Engineer: The target is a helix-turn-helix transcriptional regulator from Alphaproteobacteria, possibly just one domain of it.

Target sequence: MSELERSQQPESGPARNEGDVTLSPRQTECLFWVQEGKSSRDIGVILGVSHRIVERHVFRACQKLGVKTRLQAVIRARTLGIISDPPRSDRRPRYT

Starting antibody Fv, numbered sequentially along each chain: VH: EVQLQESGPSLVKPSQTLSLTCSVTGDSINDESESWIRKFPGNKLEYMGYINFDGSTSYHPSLKSRISITRDTSKNQHYLQLSSVTTEDTATYYCANFLLDYWGEGTLVTVSA VL: DIVLTQSPATLSVTPGDSVSLSCRASQSIGYRLHWYQQKSHESPRLLIKYPQMSQSGIPSRFSGSGSGTDFTLSINSVETEDFGMYFCQQNYLTPTTFGGGTKLEIK

Co-folded model of the target and the binder:
């Protein structure tokens, strides 16, 4: 795991830290692709929806997670176990 | 929940145009892309094509000269037209969303003289 | 077009057996491989996407693995309700394609 997962520092302010957040399947899938470095337009192509819909999903995910940015949302979602690394048949590949 | 339902004739004669409607209900905002798939006798699936949320289309190369997918966002419906059908077009036809995680019930279309 | 080759074509088993279904892609598709179940007179049902991401309501006896060109759907302790067709599907390149299917049937 990278040091980035620990950078959910107070930039998001004193939001609730309660861990009972539930994201919709589409909100979760959008954050998965944000984690993969895709823009909202790229994600729209992948999911077959307009980028406006993607931005709405990411915005609502940020609200549910109590953060302001998509990077913070990804970090928070990973911390809560809502999203994880892409699956692999063997562990740590060559993504160095 | 999003639901999809195909409708149209179950019997079509050779050389005619097969026309099917997909009606979408539930939390249905027409900002999504929609697909048509068919399953032949013998359990072979063929992805026929899709209509993008912006109205553009993409079709399987083998069908490109005969297929048309259109939509009416005010009715929340998508349409498949397949022209010049033969008995080889006999299949169960499904509509689905682009990601193929929501499927209609399917409708069997038989092409027979 | 990306060809997905599923094997075996038919798998005859007794309930309680554990099985693995193979899907091989004609070129690397990363992890954009998805598994569907289709029982008689039903529509396809998405089981697992991105090889390992099980969908809501899918029994834990179903699991997926693989990346690149070789993918496996595993069913631990097959139940009578599991008999039917299984298809793999890729959405890495247009057009989307399906494998030829594996029929899981009772021995």
């Amino acid at each position: 795991m990278s040091e980035l997962e620990r950078s959910q520092q107070p930039e998001s302010g004193p939001a609730r830290n309660e861990g009972d957040v539930t994201l919709s399947p589409r909100q979760t899938e959008c954050l998965f692709w944000v984690q993969e470095g895709k823009s909202s337009r790229d994600i729209g192509v992948i999911l077959g929806v307009s980028h406006r819909i993607v931005e709405r999903h990411v915005f609502r995910a940020c609200q549910k997670l109590g953060v302001k940015t998509r990077l913070q949302a990804v970090i928070r979602a990973r911390t809560l176990g809502i999203i994880s690394d892409p699956p692999r048949s063997d562990r740590r590949p060559r993504y160095t | 929940e999003v639901q999809l339902q195909e409708s149209g004739p179950s019997l079509v004669k050779p050389s005619q145009t097969l026309s099917l409607t997909c009606s979408v209900t539930g939390d249905s905002i027409n900002d999504e892309s929609e697909s048509w798939i068919r399953k032949f006798p013998g359990n072979k699936l063929e992805y026929m094509g899709y209509i993008n949320f912006d109205g553009s289309t993409s079709y399987h190369p083998s069908l490109k000269s005969r297929i048309s997918i259109t939509r009416d966002t005010s009715k929340n419906q998508h349409y498949l037209q397949l022209s010049s059908v033969t008995t080889e077009d006999t299949a169960t036809y499904y509509c689905a969303n682009f990601l193929l995680d929501y499927w209609g019930e399917g409708t069997l279309v038989t092409v027979s003289a | 077009d990306i060809v997905l080759t599923q094997s075996p074509a038919t798998l005859s088993v007794t309930p309680g057996d554990s099985v693995s279904l193979s899907c091989r892609a004609s070129q690397s598709i990363g992890y954009r491989l998805h598994w569907y179940q289709q029982k008689s007179h039903e529509s396809p049902r998405l089981l697992i996407k991105y090889p390992q991401m099980s969908q809501s309501g899918i029994p834990s006896r179903f699991s997926g693995s693989g990346s690149g060109t070789d993918f496996t759907l595993s069913i631990n302790s097959v139940e009578t309700e599991d008999f039917g067709m299984y298809f793999c599907q890729q959405n890495y390149l247009t057009p989307t394609t399906f494998g030829g299917g594996t029929k899981l049937e009772i021995k």

Analyst: All structures and effects on binding here are computed predictions, not measurements.

Engineer: What does heavy-chain Tyr102Gln do?

Analyst: It gives a poorer predicted binder than the starting design, which stays our baseline. Tyr102, in CDR-H3, only grazes target Arg26, yet with glutamine the complex has no reliable pose. So faint a contact doesn't explain the result.

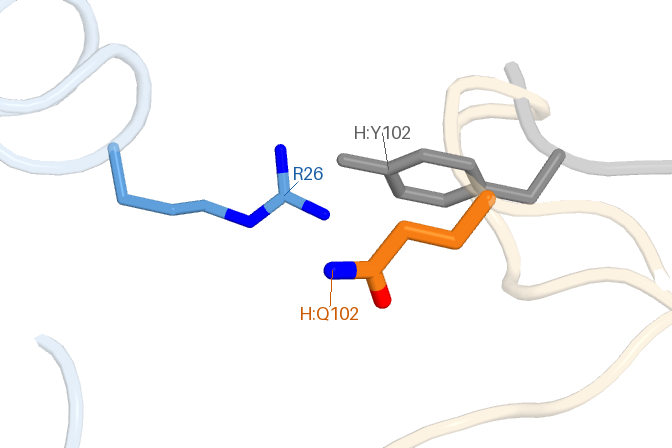
Heavy-chain Tyr102Gln beside target Arg26, with the old side chain gray, the new one orange and the target blue. These views use one predicted model apiece and draw its polar contacts as dashes; some don't hold up in repeat predictions, and the text doesn't count them.

Engineer: And heavy-chain Phe98Tyr, in the same loop?

Analyst: This variant is also a poorer predicted binder. Phe98 rests against target Leu47 and Gly48, while the tyrosine version cannot be placed with confidence. The snug, greasy spot may have no room or partner for a hydroxyl.

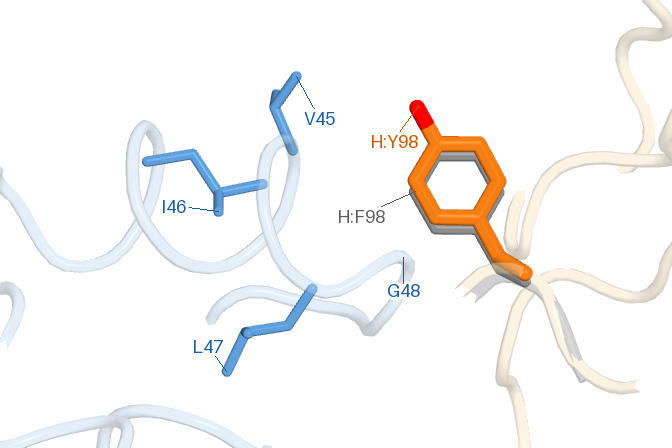
Heavy-chain Phe98Tyr, overlaid on the baseline pose, with target Val45, Ile46, Leu47 and Gly48.

Engineer: Next door, what about heavy-chain Leu99Phe?

Analyst: The result is a poorer predicted binder. Leu99 leans on target Leu47, and phenylalanine leaves the binding mode uncertain. Both are hydrophobic, so the ring's bulk is the likelier problem.

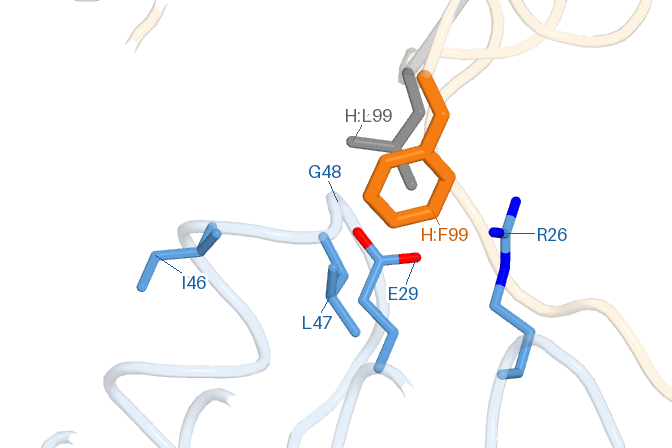
Heavy-chain Leu99Phe, overlaid on the baseline pose, near target Arg26, Glu29 and Leu47.

Engineer: How does heavy-chain Glu32Ile/Ser33Asp fare, in CDR-H1?

Analyst: It is a poorer predicted binder. Glu32 lies against target Val49, and Ser33 hydrogen-bonds to the backbone of target Gly48 through both its backbone and its side chain. The variant has no settled pose. Aspartate cannot donate a hydrogen bond as serine does, though either mutation could be responsible.

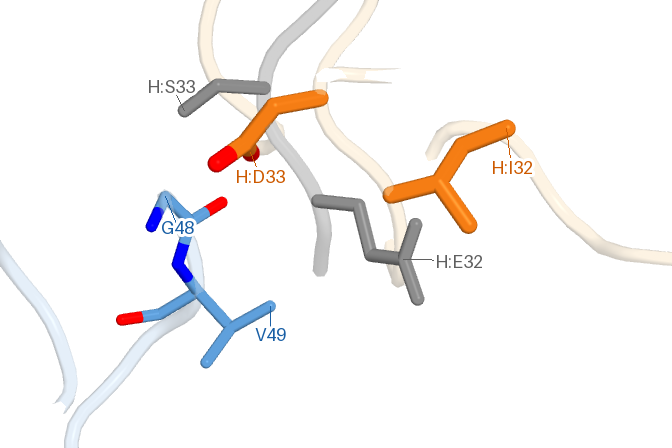
Heavy-chain Glu32Ile/Ser33Asp, overlaid on the baseline pose, with target Gly48 and Val49.

Engineer: What happens with heavy-chain Asp31Thr/Asn97Gln?

Analyst: We get a poorer predicted binder. Asp31 sits against target Ile53, and Asn97 just brushes target Arg26. With no dependable pose afterward, the contacts can't tell us which change matters.

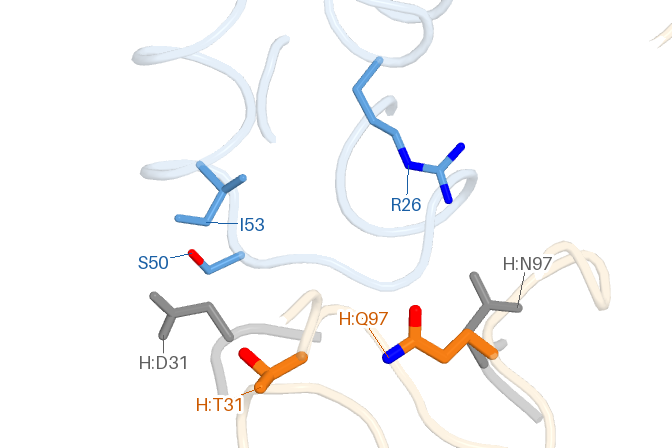
Heavy-chain Asp31Thr/Asn97Gln, overlaid on the baseline pose, with target Arg26, Ser50 and Ile53.

Engineer: And heavy-chain Phe98Trp?

Analyst: Tryptophan makes a poorer predicted binder. Phenylalanine's fit against target Leu47 and Gly48 gives way to an uncertain placement. Like tyrosine, it adds size and a polar group, which this site seems to dislike.

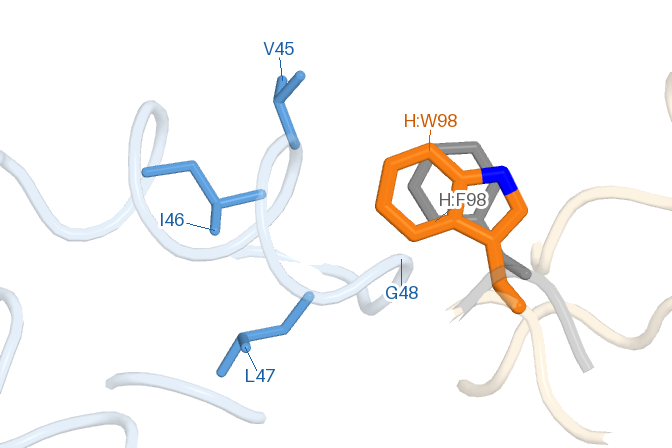
Heavy-chain Phe98Trp with target Val45, Ile46, Leu47 and Gly48.

Engineer: What about the combination heavy-chain Asp31Gln/Phe98Trp?

Analyst: That too is a poorer predicted binder than the baseline. The original contacts with target Ile53, Leu47 and Gly48 have no reliable replacement. Tryptophan is unfavorable alone, so this says little about glutamine.

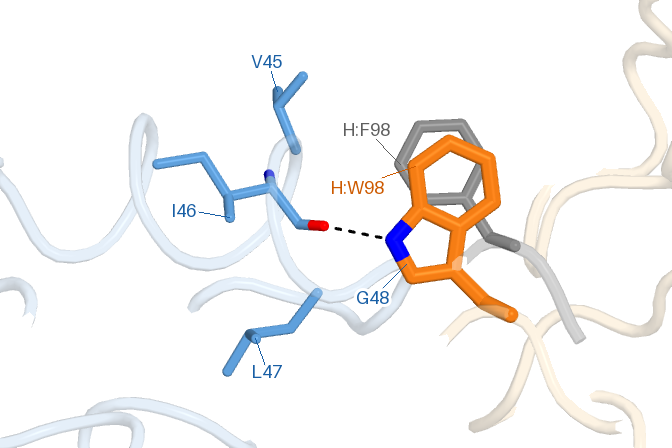
The heavy-chain Phe98Trp mutation of this pair, with target Val45 through Gly48.

Engineer: How about heavy-chain Phe98Ile with light-chain Gln52Val?

Analyst: The pair yields a poorer predicted binder. Gln52, in CDR-L2, has no consistent target contact, whereas Phe98 covers target Leu47 and Gly48. The variant's pose is unresolved. A branched side chain may not replace a flat ring against glycine, but the two mutations aren't separated.

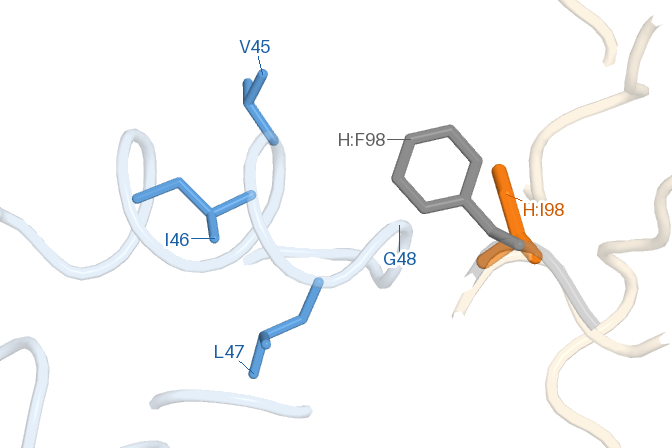
Heavy-chain Phe98Ile, overlaid on the baseline pose, with target Val45 through Gly48.

Engineer: What does light-chain Arg32Leu/Tyr50Phe do?

Analyst: It produces a poorer predicted binder. Arg32, in CDR-L1, hardly reaches target Ile46, but Tyr50, in CDR-L2, hydrogen-bonds to target Glu29 and rests on Trp33. No trustworthy pose emerges. Phenylalanine lacks the hydroxyl for that bond, a plausible cost, though losing arginine may also matter.

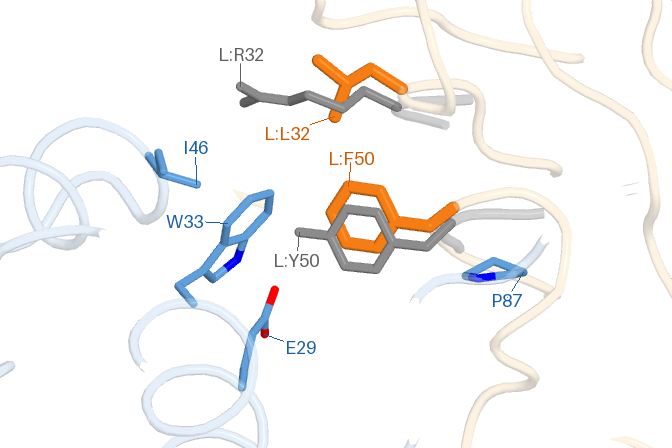
Light-chain Arg32Leu/Tyr50Phe, overlaid on the baseline pose, with target Glu29, Trp33, Ile46 and Pro87.

Engineer: And heavy-chain Ser33Gln on its own?

Analyst: Glutamine gives a poorer predicted binder. Serine's hydrogen bonds to target Gly48 give way to an ill-defined pose. Such a close backbone approach probably needs a short side chain.

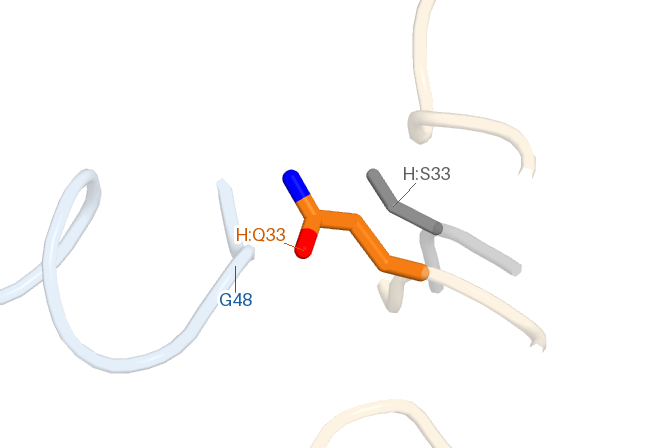
Heavy-chain Ser33Gln with target Gly48.

Engineer: What about heavy-chain Asp31Thr/Phe53Leu?

Analyst: It is a poorer predicted binder, so the starting design remains the baseline. Asp31 touches target Ile53, while the binder's Phe53, in CDR-H2, spans target Gly48, Val49 and Ser50. The variant isn't confidently placed. Leucine may cover that loop less well, but threonine could share the blame.

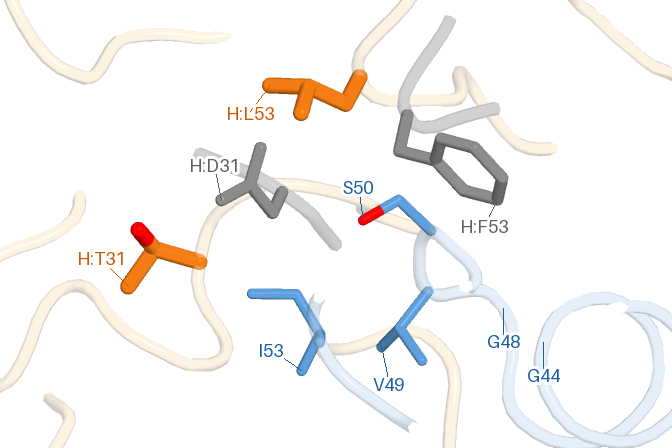
Heavy-chain Asp31Thr/Phe53Leu, overlaid on the baseline pose, with target Gly48, Val49, Ser50 and Ile53.

Engineer: How does light-chain Tyr31Phe fare?

Analyst: It is a far better predicted binder and becomes the baseline. In CDR-L1, Tyr31 lies against target Phe32 and Trp33. Phenylalanine keeps both and adds target Pro86 and Pro87. Light-chain Pro51 and Ser67 now meet Pro87 too, and heavy-chain Leu99 reaches target Arg26. Removing the hydroxyl probably lets the target's proline-containing loop settle against a wholly nonpolar ring.

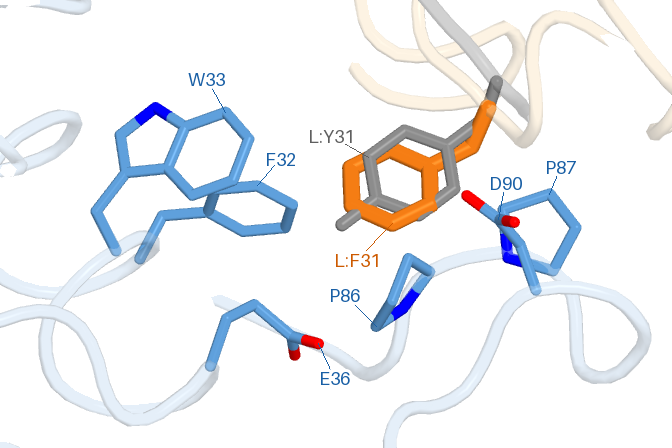
Light-chain Tyr31Phe with target Phe32, Trp33, Pro86 and Pro87.

Engineer: From there, what does light-chain Arg32Ala/Tyr50Glu do?

Analyst: It makes a far poorer predicted binder. In this baseline Arg32 rests on target Trp33, while Tyr50 hydrogen-bonds to target Glu29 and Trp33 and presses against both, plus Phe32. The variant has no firm pose. Both mutations remove packing surface, and glutamate may repel Glu29, but their shares are unknown.

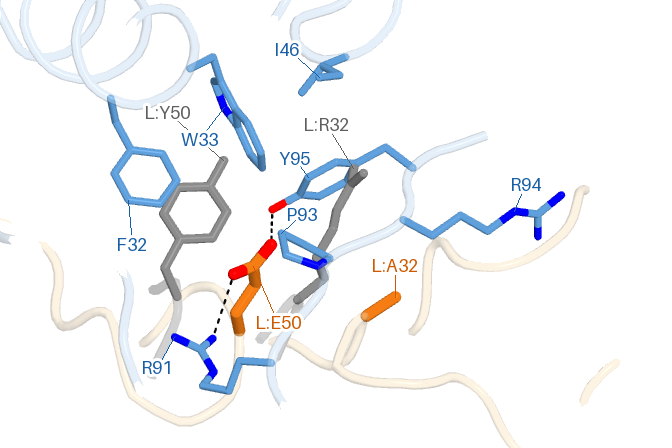
Light-chain Arg32Ala/Tyr50Glu with target residues including Phe32, Trp33 and Ile46.

Engineer: And light-chain Phe31Ile?

Analyst: Isoleucine gives a much poorer predicted binder, so phenylalanine stays. It keeps target Phe32 and Pro87 but loses Trp33 and Pro86, and light-chain Pro51, Gln52 and Ser67 all lose Pro87. Being nonpolar appears insufficient: a broad ring seems needed to bridge the target's helix and loop.

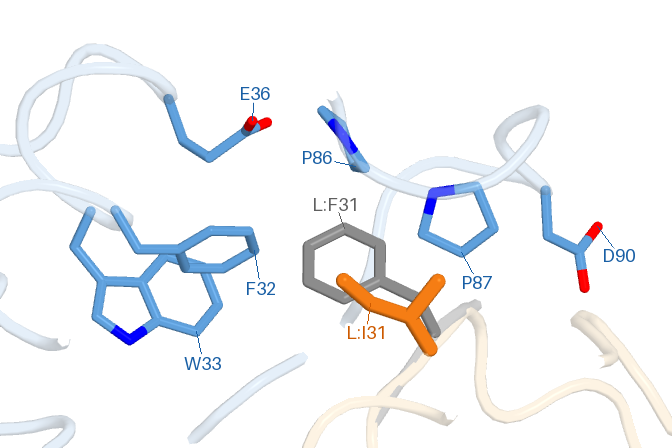
Light-chain Phe31Ile with target Phe32, Trp33, Pro86 and Pro87.

Engineer: What about heavy-chain Ser33Lys/Asp101Ser?

Analyst: This is a far poorer predicted binder. Ser33 bonds to target Gly48, and Asp101, in CDR-H3, forms a salt bridge with target Arg26. No convincing pose remains. Lysine may crowd the backbone, and serine cannot supply the negative charge; either or both could account for it.

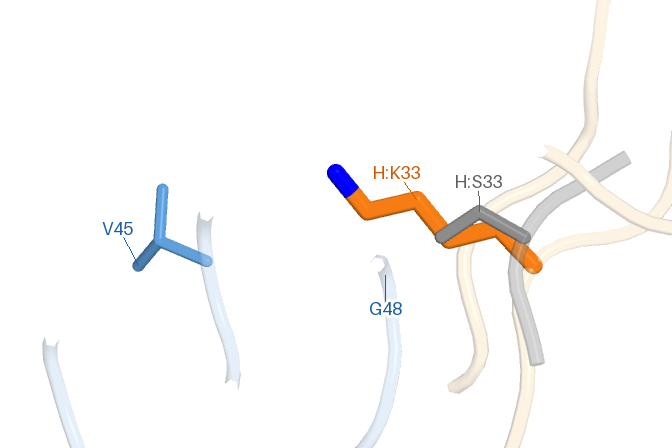
The heavy-chain Ser33Lys mutation of this pair, with target Val45 and Gly48.

Engineer: And heavy-chain Asp31Glu/Leu99Ser?

Analyst: It is a better predicted binder and becomes the baseline. Glu31 retains aspartate's contact with target Ile53. Ser99 trades leucine's packing against target Arg26 and Leu47 for hydrogen bonds to Arg26 and the Leu47 backbone. Light-chain Ser67 gains a contact with target Ser89, though heavy-chain Asp101 now sits near the like-charged target Glu29. A small polar residue may suit position 99, consistent with the phenylalanine result there, but neither mutation is tested alone.

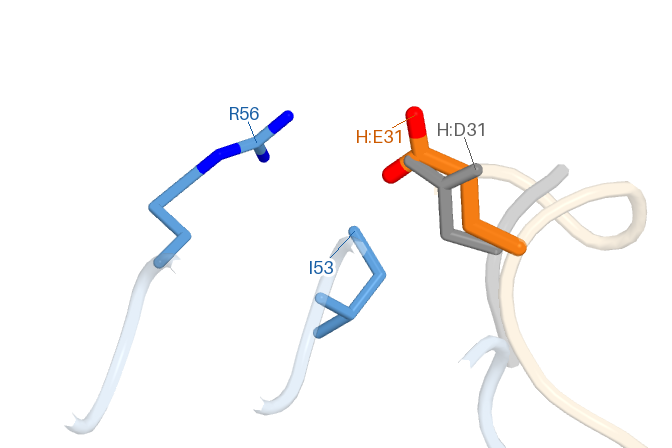
The heavy-chain Asp31Glu mutation of this pair, with target Ile53 and Arg56.

Engineer: Which design is best overall?

Analyst: The one combining light-chain Tyr31Phe with heavy-chain Asp31Glu/Leu99Ser. It is a far better predicted binder than the start, with a confidently modelled interface.

Its sequences are: VH: EVQLQESGPSLVKPSQTLSLTCSVTGDSINEESESWIRKFPGNKLEYMGYINFDGSTSYHPSLKSRISITRDTSKNQHYLQLSSVTTEDTATYYCANFSLDYWGEGTLVTVSA VL: DIVLTQSPATLSVTPGDSVSLSCRASQSIGFRLHWYQQKSHESPRLLIKYPQMSQSGIPSRFSGSGSGTDFTLSINSVETEDFGMYFCQQNYLTPTTFGGGTKLEIK

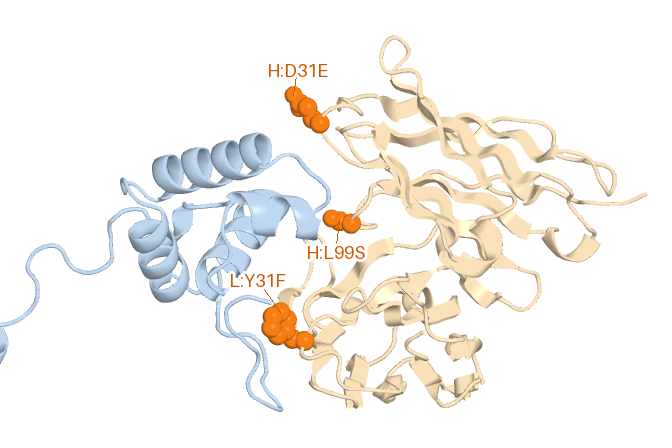
The whole final complex, with the target pale blue, the binder pale orange and the changed side chains as orange spheres.

Engineer: What does this target want from a binder?

Analyst: On the light chain, the predictions favor a nonpolar aromatic ring at position 31, linking target Phe32 and Trp33 with Pro86 and Pro87. They favor keeping Tyr50 to bond with target Glu29 and Trp33, and Arg32 beside Trp33, although these two are only changed together. Light-chain Lys49 also pairs with Glu29, and Ser67 and Gly68 hydrogen-bond to target Ser89.

On the heavy chain, they favor small Ser33 and the flat rings of Phe53 and Phe98 around target Gly48. Acidic Glu32 and Asp101 form salt bridges with target Arg26, and Ser99 adds hydrogen bonds, favored together with Glu31 against target Ile53.

They disfavor longer side chains at heavy-chain 33, larger rings at 98, phenylalanine at 99 and glutamine at 102, as well as a phenolic hydroxyl or a branched aliphatic side chain at light-chain 31.